An antibody Fv against a DUF3343 domain-containing protein

The binder covered a mixed surface on the target, a DUF3343 domain-containing protein from Bacteroidota: one face of a helix, the strands beside it, and a polar patch of loops and helix. Every structure and outcome described here came from computational prediction, and binding was never measured.

Target sequence: MEERRVFLFRNIHNVIQGEKAILEKGYWYQIIPVPSNISSECGMCIHIKENDYKFVKHLLETKGIAHSIEII

Starting antibody: VH: QVQLQQSGAELVRPGASVTLSCKASGYDFATLQIHWVKQTPVHGLEWIGTIGMLFGLTAYNQKFKGKAILTAGKSSSTAYMELRSLTSEDSAVYYCTGIEYDIDYWGQGTLVTVSA VL: DVVMTQTPLSLPVSLGDQASISCRSSQSLLQSNGDNDVHWYLQKPGQSPNLLIYKGSIRLSGVPDRFSGSGSGTDFTLKISRVEAEDLGVYFCSQTYRLPLTFGGGTKLEIK

Predicted structure:
Amino acid sequence: MEERRVFLFRNIHNVIQGEKAILEKGYWYQIIPVPSNISSECGMCIHIKENDYKFVKHLLETKGIAHSIEII
Amino acid sequence: QVQLQQSGAELVRPGASVTLSCKASGYDFATLQIHWVKQTPVHGLEWIGTIGMLFGLTAYNQKFKGKAILTAGKSSSTAYMELRSLTSEDSAVYYCTGIEYDIDYWGQGTLVTVSA
Amino acid sequence: DVVMTQTPLSLPVSLGDQASISCRSSQSLLQSNGDNDVHWYLQKPGQSPNLLIYKGSIRLSGVPDRFSGSGSGTDFTLKISRVEAEDLGVYFCSQTYRLPLTFGGGTKLEIK
């Protein structure tokens, strides 16, 4: 239950787009609930391994998928 | 606690297809992701692929693309794996595992025997 | 693909002995936050694998403290301080660093 790098999205559609892009590149990921201490319009986020998140950030930017990044 | 109940043993002919099921209970639906794993004496444990129960999105081990098809019945809380064009190399015990955060749970396994 | 190499393949012991099982990965499984993406399972005869240790060293709730995991990067060890009959079976390591998920070949813990 250590710190987790997560990607936050505006809505479920963007979560699905993000998940699909991440899967196509073969990154490990996990869909988890957004913690109550983080303000978000979407109740789900994507946990990414710490060594992968900068690559995933670039991937999502290239695909035009809006997101933000938190450590939870 | 997540519990996974798998369908019963299958005895099938080469060339046929079979669908295995994995019913989940006691899970947080938003976070449950089901993985399928093949176990044989020769190859040990091999990851087949994964399916997210909420959205049905899948990823496959390249070795099993075209062999395995993963689907999910959201209302029945059941994951399915279809194995196509069976050969003797597909004879194995097949597990479903549920990952919720860092903890996984395993079904009891389904023995598939492919015999002429 | 990350290759997980487990040794020994068979580990005969007497009850009460210490047992030590090694798992080596073909690349580092260490994340920059300090997590090691390696996990340990026991498969008892006739059963499915059950998680014992995750992230290299964290015992699952209900797992006896005679089980411990250690190591970092590419070299990982599972130790059992005093083997009991209920500990017999096949131990597997696995990695979740990268897809496809992969497993070690297994170590059979058995009575000599």

Residues are numbered sequentially along each chain, not by an antibody convention. At the start, the heavy chain lay against target Ile12, Ile16, Glu19 and Leu23 on the helix and Arg4, Gln30, Ile32, Pro33 and Met44 on the strands. The light chain met target Gly26, Tyr27, Lys49, Glu50 and Asn51. Each change was made to the best design so far, called the parent sequence, and compared with it.

Trial 1. Heavy-chain F55M, in CDR-H2, was inferior by the score. Phe55 had rested on target Ile12 and Ile16, whereas the methionine variant could not be placed reliably on the target. Methionine is also hydrophobic, but it is flexible and lacks a broad ring. Without a trustworthy structure, the cause remained uncertain.

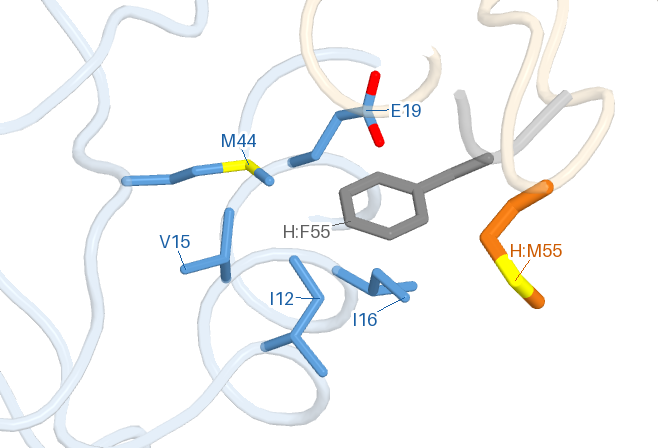
Heavy-chain F55M, with the old side chain in gray, the new one in orange, and target Ile12, Val15, Ile16, Glu19 and Met44 in blue. These views use one predicted model apiece and draw its polar contacts as dashes; only those that persist from model to model count as bonds in the text.

Trial 2. Heavy-chain L57A, in CDR-H2, was superior by the score. Alanine touched target Glu19 just as leucine had, and heavy-chain Phe55 gained a contact with target Ile31. A small side chain probably let the loop settle more comfortably against the charged part of the helix. This variant became the parent sequence.

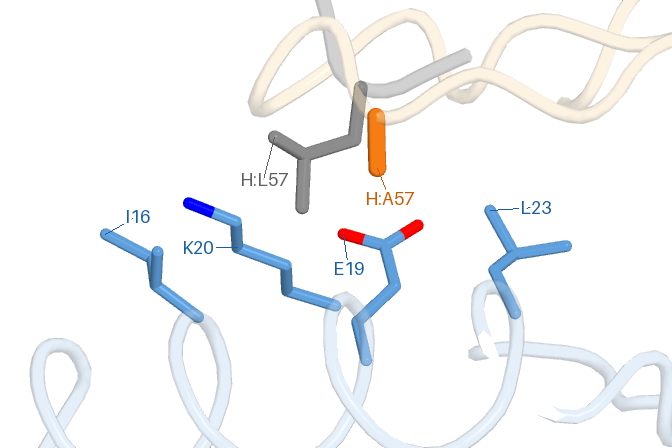
Heavy-chain L57A beside target Ile16, Glu19, Lys20 and Leu23.

Trial 3. Heavy-chain Q33T, in CDR-H1, scored as inferior to the parent sequence. Gln33 had only grazed target Tyr29 and Gln30, and threonine made no consistent contact at all. Its branched side chain holds a hydroxyl close to the backbone, perhaps poorly placed to reach the target strand.

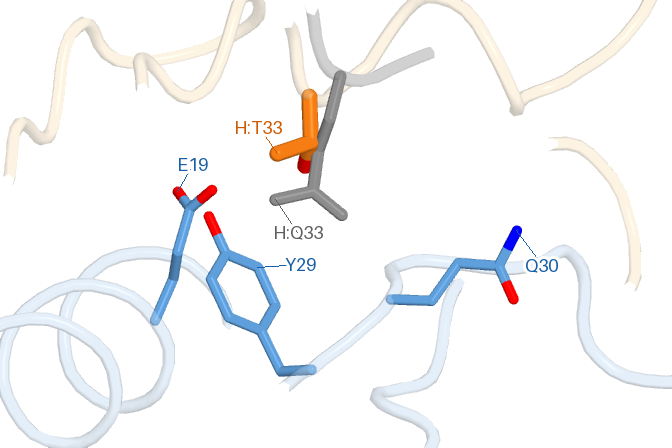
Heavy-chain Q33T with target Glu19, Tyr29 and Gln30.

Trial 4. With heavy-chain T31E, in CDR-H1, the design was far inferior by the score. Thr31 had sat against target Ile31, Ile32 and Pro33, and the glutamate variant yielded no dependable binding arrangement. A plausible reason was that a longer, charged side chain would have to shed water against a nonpolar patch offering no compensating charge.

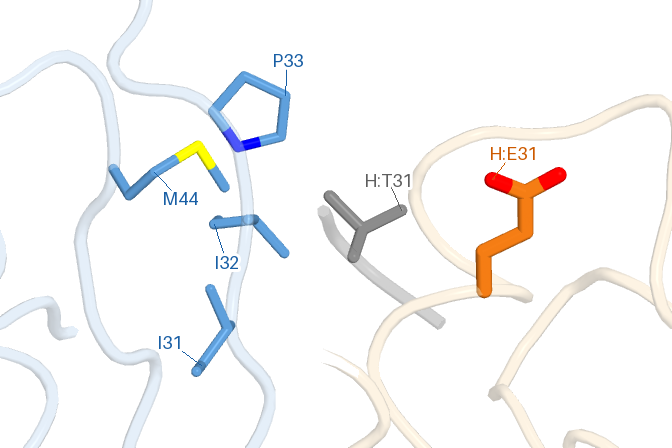
Heavy-chain T31E, laid onto the earlier design's pose, with target Ile31, Ile32, Pro33 and Met44.

Trial 5. Light-chain L101V, in CDR-L3, came out inferior by the score. Leu101 had brushed target Trp28, but the shorter valine had no lasting contact. Heavy-chain Thr31 also lost its packing on target Ile31 and Ile32, so the leucine may have helped position the two antibody chains on the target.

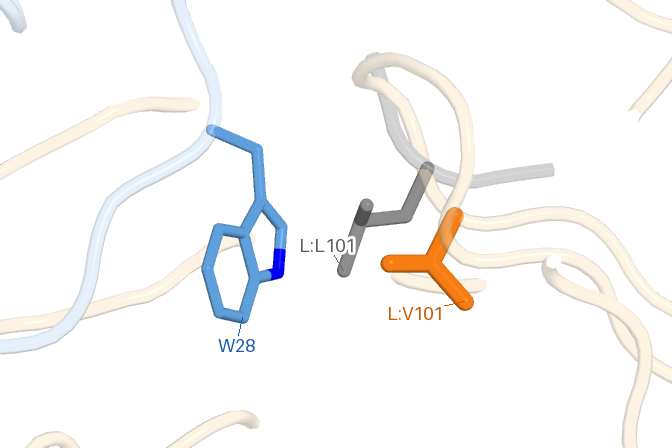
Light-chain L101V near target Trp28.

Trial 6. Heavy-chain F55M, now on the background carrying Ala57, was about level with the parent sequence. Phe55 had contacted target Ile12, Ile16 and Ile31; methionine kept only Ile16, while neighboring heavy-chain Leu54 picked up Ile12. That may have offset the loss, and the contrast with trial 1 suggested that the cost of a change depended on its surroundings. Phenylalanine was retained.

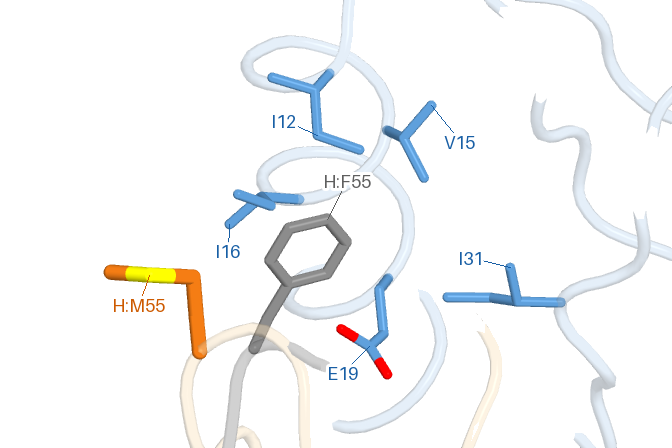
Heavy-chain F55M with target Ile12, Val15, Ile16, Glu19 and Ile31.

Trial 7. Heavy-chain Q33N proved superior by the score. Where glutamine had made only glancing contact, asparagine packed on target Tyr29 and hydrogen-bonded to both its backbone and its side chain. The same amide, one carbon shorter, apparently sat at a better distance from the strand. Heavy-chain Leu54 and Tyr101 and light-chain Arg98 gained packing on target Ile31, Trp28 and Tyr27, respectively. Although heavy-chain Thr31 left target Ile32 and heavy-chain Asp102 lost its salt bridge to target Arg4, the change was carried forward.

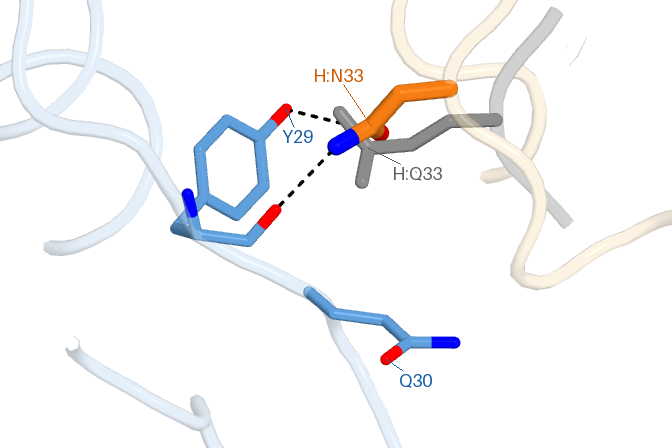
Heavy-chain Q33N beside target Tyr29 and Gln30.

Trial 8. Heavy-chain I99A, in CDR-H3, was superior to the parent sequence by the score. Isoleucine had skimmed target Trp28 and alanine merely skimmed Gln30, so the benefit was probably indirect, with less bulk letting nearby loops shift. The backbone of heavy-chain Thr31 gained a hydrogen bond to target Gln30, and its packing moved from target Ile31 to Ile32. Heavy-chain Tyr101 moved from target Trp28 to Arg4, and heavy-chain Asn33 lost its bond to the Tyr29 side chain. Ala99 joined Ala57 and Asn33 in the parent sequence.

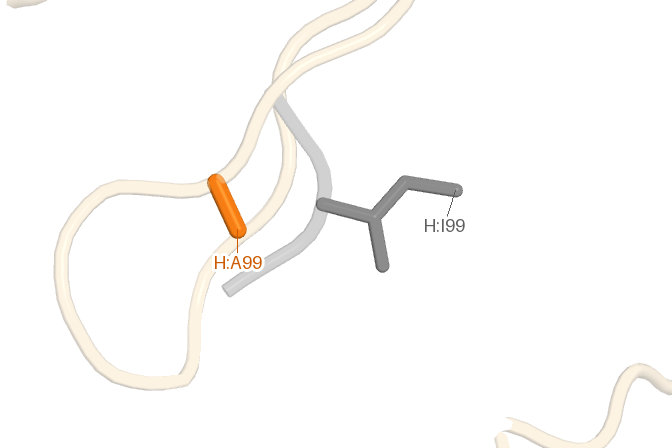
Heavy-chain I99A, with no target residue close enough to be drawn.

Trial 9. The score placed light-chain R98L, in CDR-L3, as far inferior. Arg98 had hydrogen-bonded to the backbone of target Lys25 and Gly26, at the end of the helix, and packed on Gly26 and Tyr27. Leucine held none of these contacts, and backbone hydrogen bonds from heavy-chain Thr31 to target Gln30 and light-chain Leu30 to target Asn51 also disappeared. Exposed carbonyls at a helix end welcome a long, positive hydrogen-bond donor, which likely explained why leucine was a poor substitute.

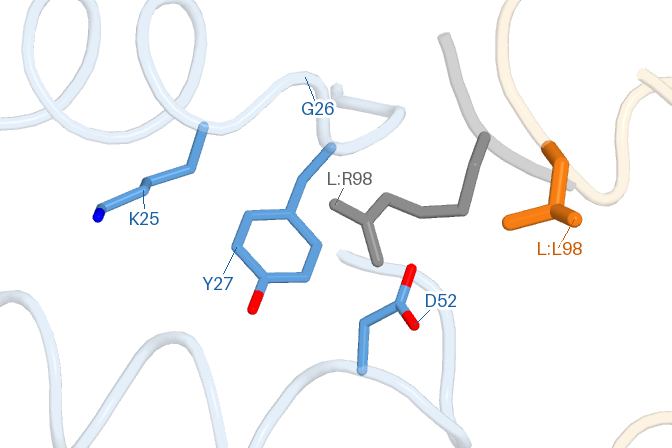
Light-chain R98L with target Lys25, Gly26, Tyr27 and Asp52.

Trial 10. Light-chain K55E, in CDR-L2, was inferior by the score. Lys55 had formed a salt bridge with target Glu2, and glutamate made no stable contact, presumably because attraction had become repulsion. Light-chain Arg98 found a salt bridge with target Asp52, but hydrogen bonds from heavy-chain Thr31 to target Gln30 and light-chain Tyr97 to target Asn51 were lost.

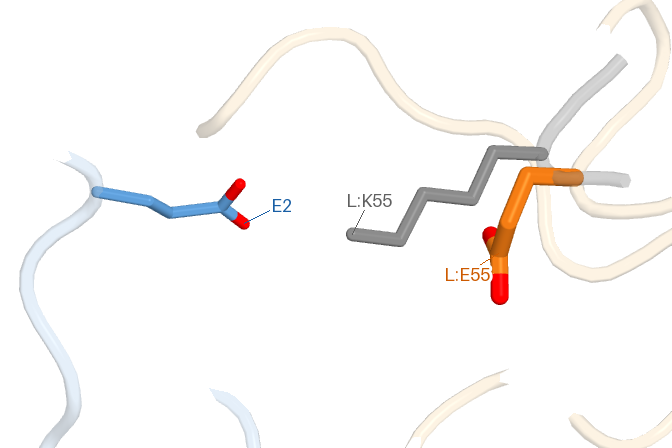
Light-chain K55E near target Glu2.

Trial 11. Heavy-chain A57L, which restored the starting residue, was far inferior by the score. Leucine reached target Lys20 as well as Glu19, yet heavy-chain Asn33 came away from target Tyr29 and heavy-chain Thr31 lost its bond to Gln30. The extra bulk seemed to prop the heavy chain off the strand, and new light-chain contacts with target Glu50 and Asn51 did not compensate. As in trial 2, the smaller residue was preferred.

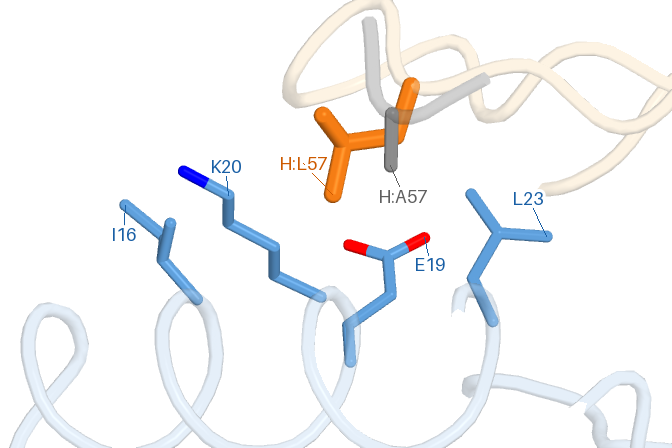
Heavy-chain A57L beside target Ile16, Glu19, Lys20 and Leu23.

Trial 12. Heavy-chain F55I gave a design far inferior by the score. Isoleucine kept target Ile16 but gave up Ile12 and Ile31. Contacts shifted elsewhere too, including the loss of hydrogen bonds from heavy-chain Thr31 to target Gln30 and light-chain Arg98 to target Lys25. Methionine had kept the same lone contact at little cost in trial 6, so isoleucine's stiff, branched shape may have mattered as well as the missing ring.

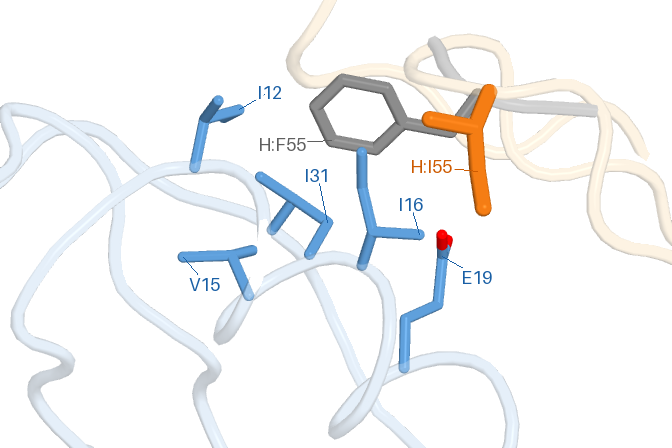
Heavy-chain F55I with target Ile12, Val15, Ile16, Glu19 and Ile31.

Trial 13. Heavy-chain N33Y ranked as inferior by the score. Tyrosine preserved both the packing on target Tyr29 and the hydrogen bond to its backbone, so its own contacts did not explain the result. The larger ring may have displaced its neighbors: heavy-chain Thr31 lost its bond to target Gln30 and its packing on Ile32, and heavy-chain Tyr101 left target Arg4. New contacts with target Met44 and Asp52 did not make up the difference.

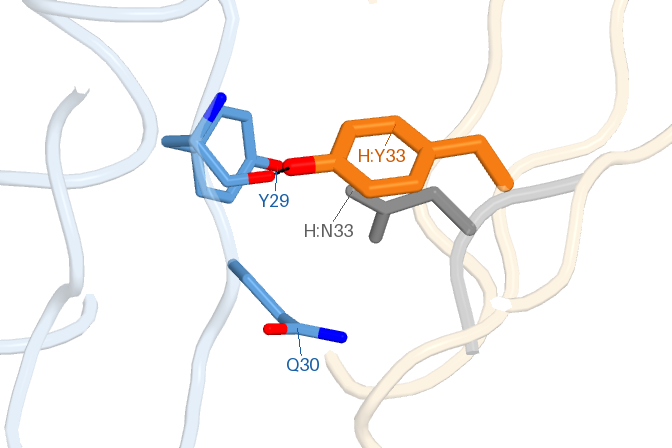
Heavy-chain N33Y beside target Tyr29 and Gln30.

Trial 14. Heavy-chain D28M, in CDR-H1, left the score essentially unchanged. Asp28 had been at the fringe of target Pro33, and methionine made no regular contact. Among other shifts, heavy-chain Thr31 traded its hydrogen bond with target Gln30 for one with the backbone of target Ile31. This peripheral position appeared to matter little, and the parent sequence stood.

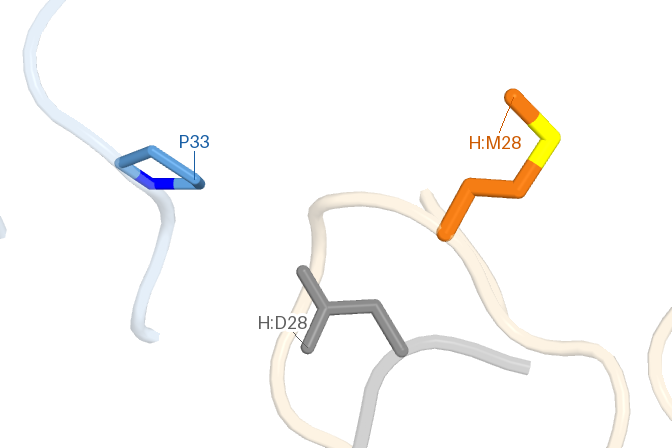
Heavy-chain D28M near target Pro33.

Trial 15. Heavy-chain T50D, in CDR-H2, was far inferior by the score. Thr50 had packed on target Leu23, and the aspartate variant had no reliably predicted position on the target. Pressing a carboxylate against a leucine, on a helix face that also carries Glu19, was likely unfavorable.

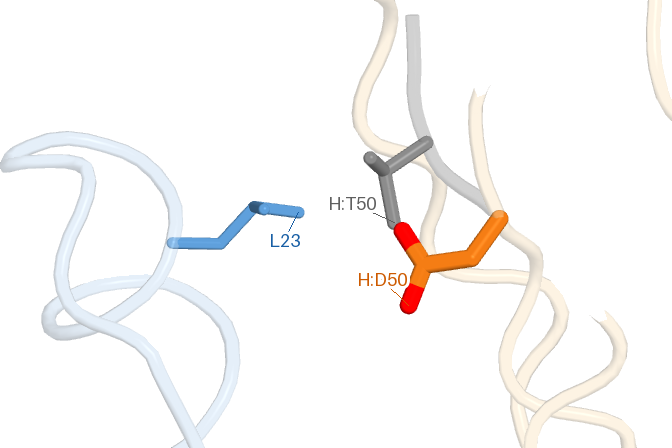
Heavy-chain T50D beside target Leu23.

The best design came from trial 8 and carried heavy-chain Q33N/L57A/I99A. It was far superior to the starting antibody by the score, and its interface was predicted with confidence.

Final antibody: VH: QVQLQQSGAELVRPGASVTLSCKASGYDFATLNIHWVKQTPVHGLEWIGTIGMLFGATAYNQKFKGKAILTAGKSSSTAYMELRSLTSEDSAVYYCTGAEYDIDYWGQGTLVTVSA VL: DVVMTQTPLSLPVSLGDQASISCRSSQSLLQSNGDNDVHWYLQKPGQSPNLLIYKGSIRLSGVPDRFSGSGSGTDFTLKISRVEAEDLGVYFCSQTYRLPLTFGGGTKLEIK

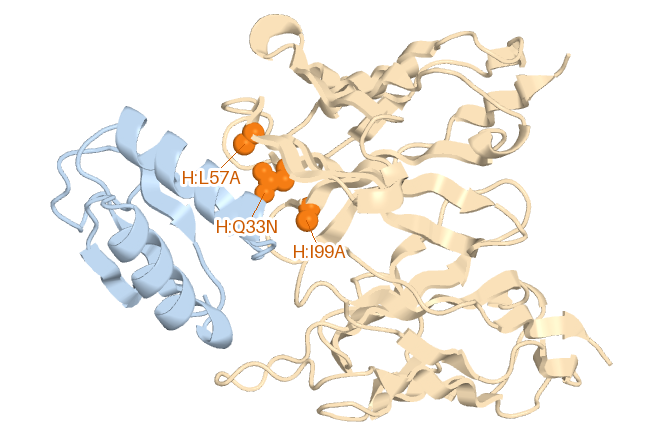
The whole final complex, with the target in pale blue, the binder in pale orange, and side chains that differ from the start as orange spheres.

Against this target, the predictions favored a heavy chain that fitted closely over the helix and the adjoining strand. They preferred phenylalanine at heavy-chain position 55, spanning target Ile12, Ile16 and Ile31, and compact, uncharged threonines at 31 and 50, against target Ile32 and Leu23. Asparagine at heavy-chain 33 suited the backbone of target Tyr29 better than glutamine, threonine or tyrosine. Alanine was favored at heavy-chain 57 and 99, where leaving room seemed more useful than adding hydrophobic bulk.

In the light chain, the predictions favored arginine at 98 for the backbone of target Lys25 and Gly26, lysine at 55 for target Glu2, and leucine over valine at 101. Light-chain residues 30 to 32, Asp37, Thr96 and Tyr97 formed a polar network with target Lys49 and Asn51, although no trial tested them. The predictions argued against acidic residues facing the nonpolar patches or target Glu2, against isoleucine in place of the phenylalanine ring, and against larger side chains that added or kept a local contact while disturbing hydrogen bonds to the target strand.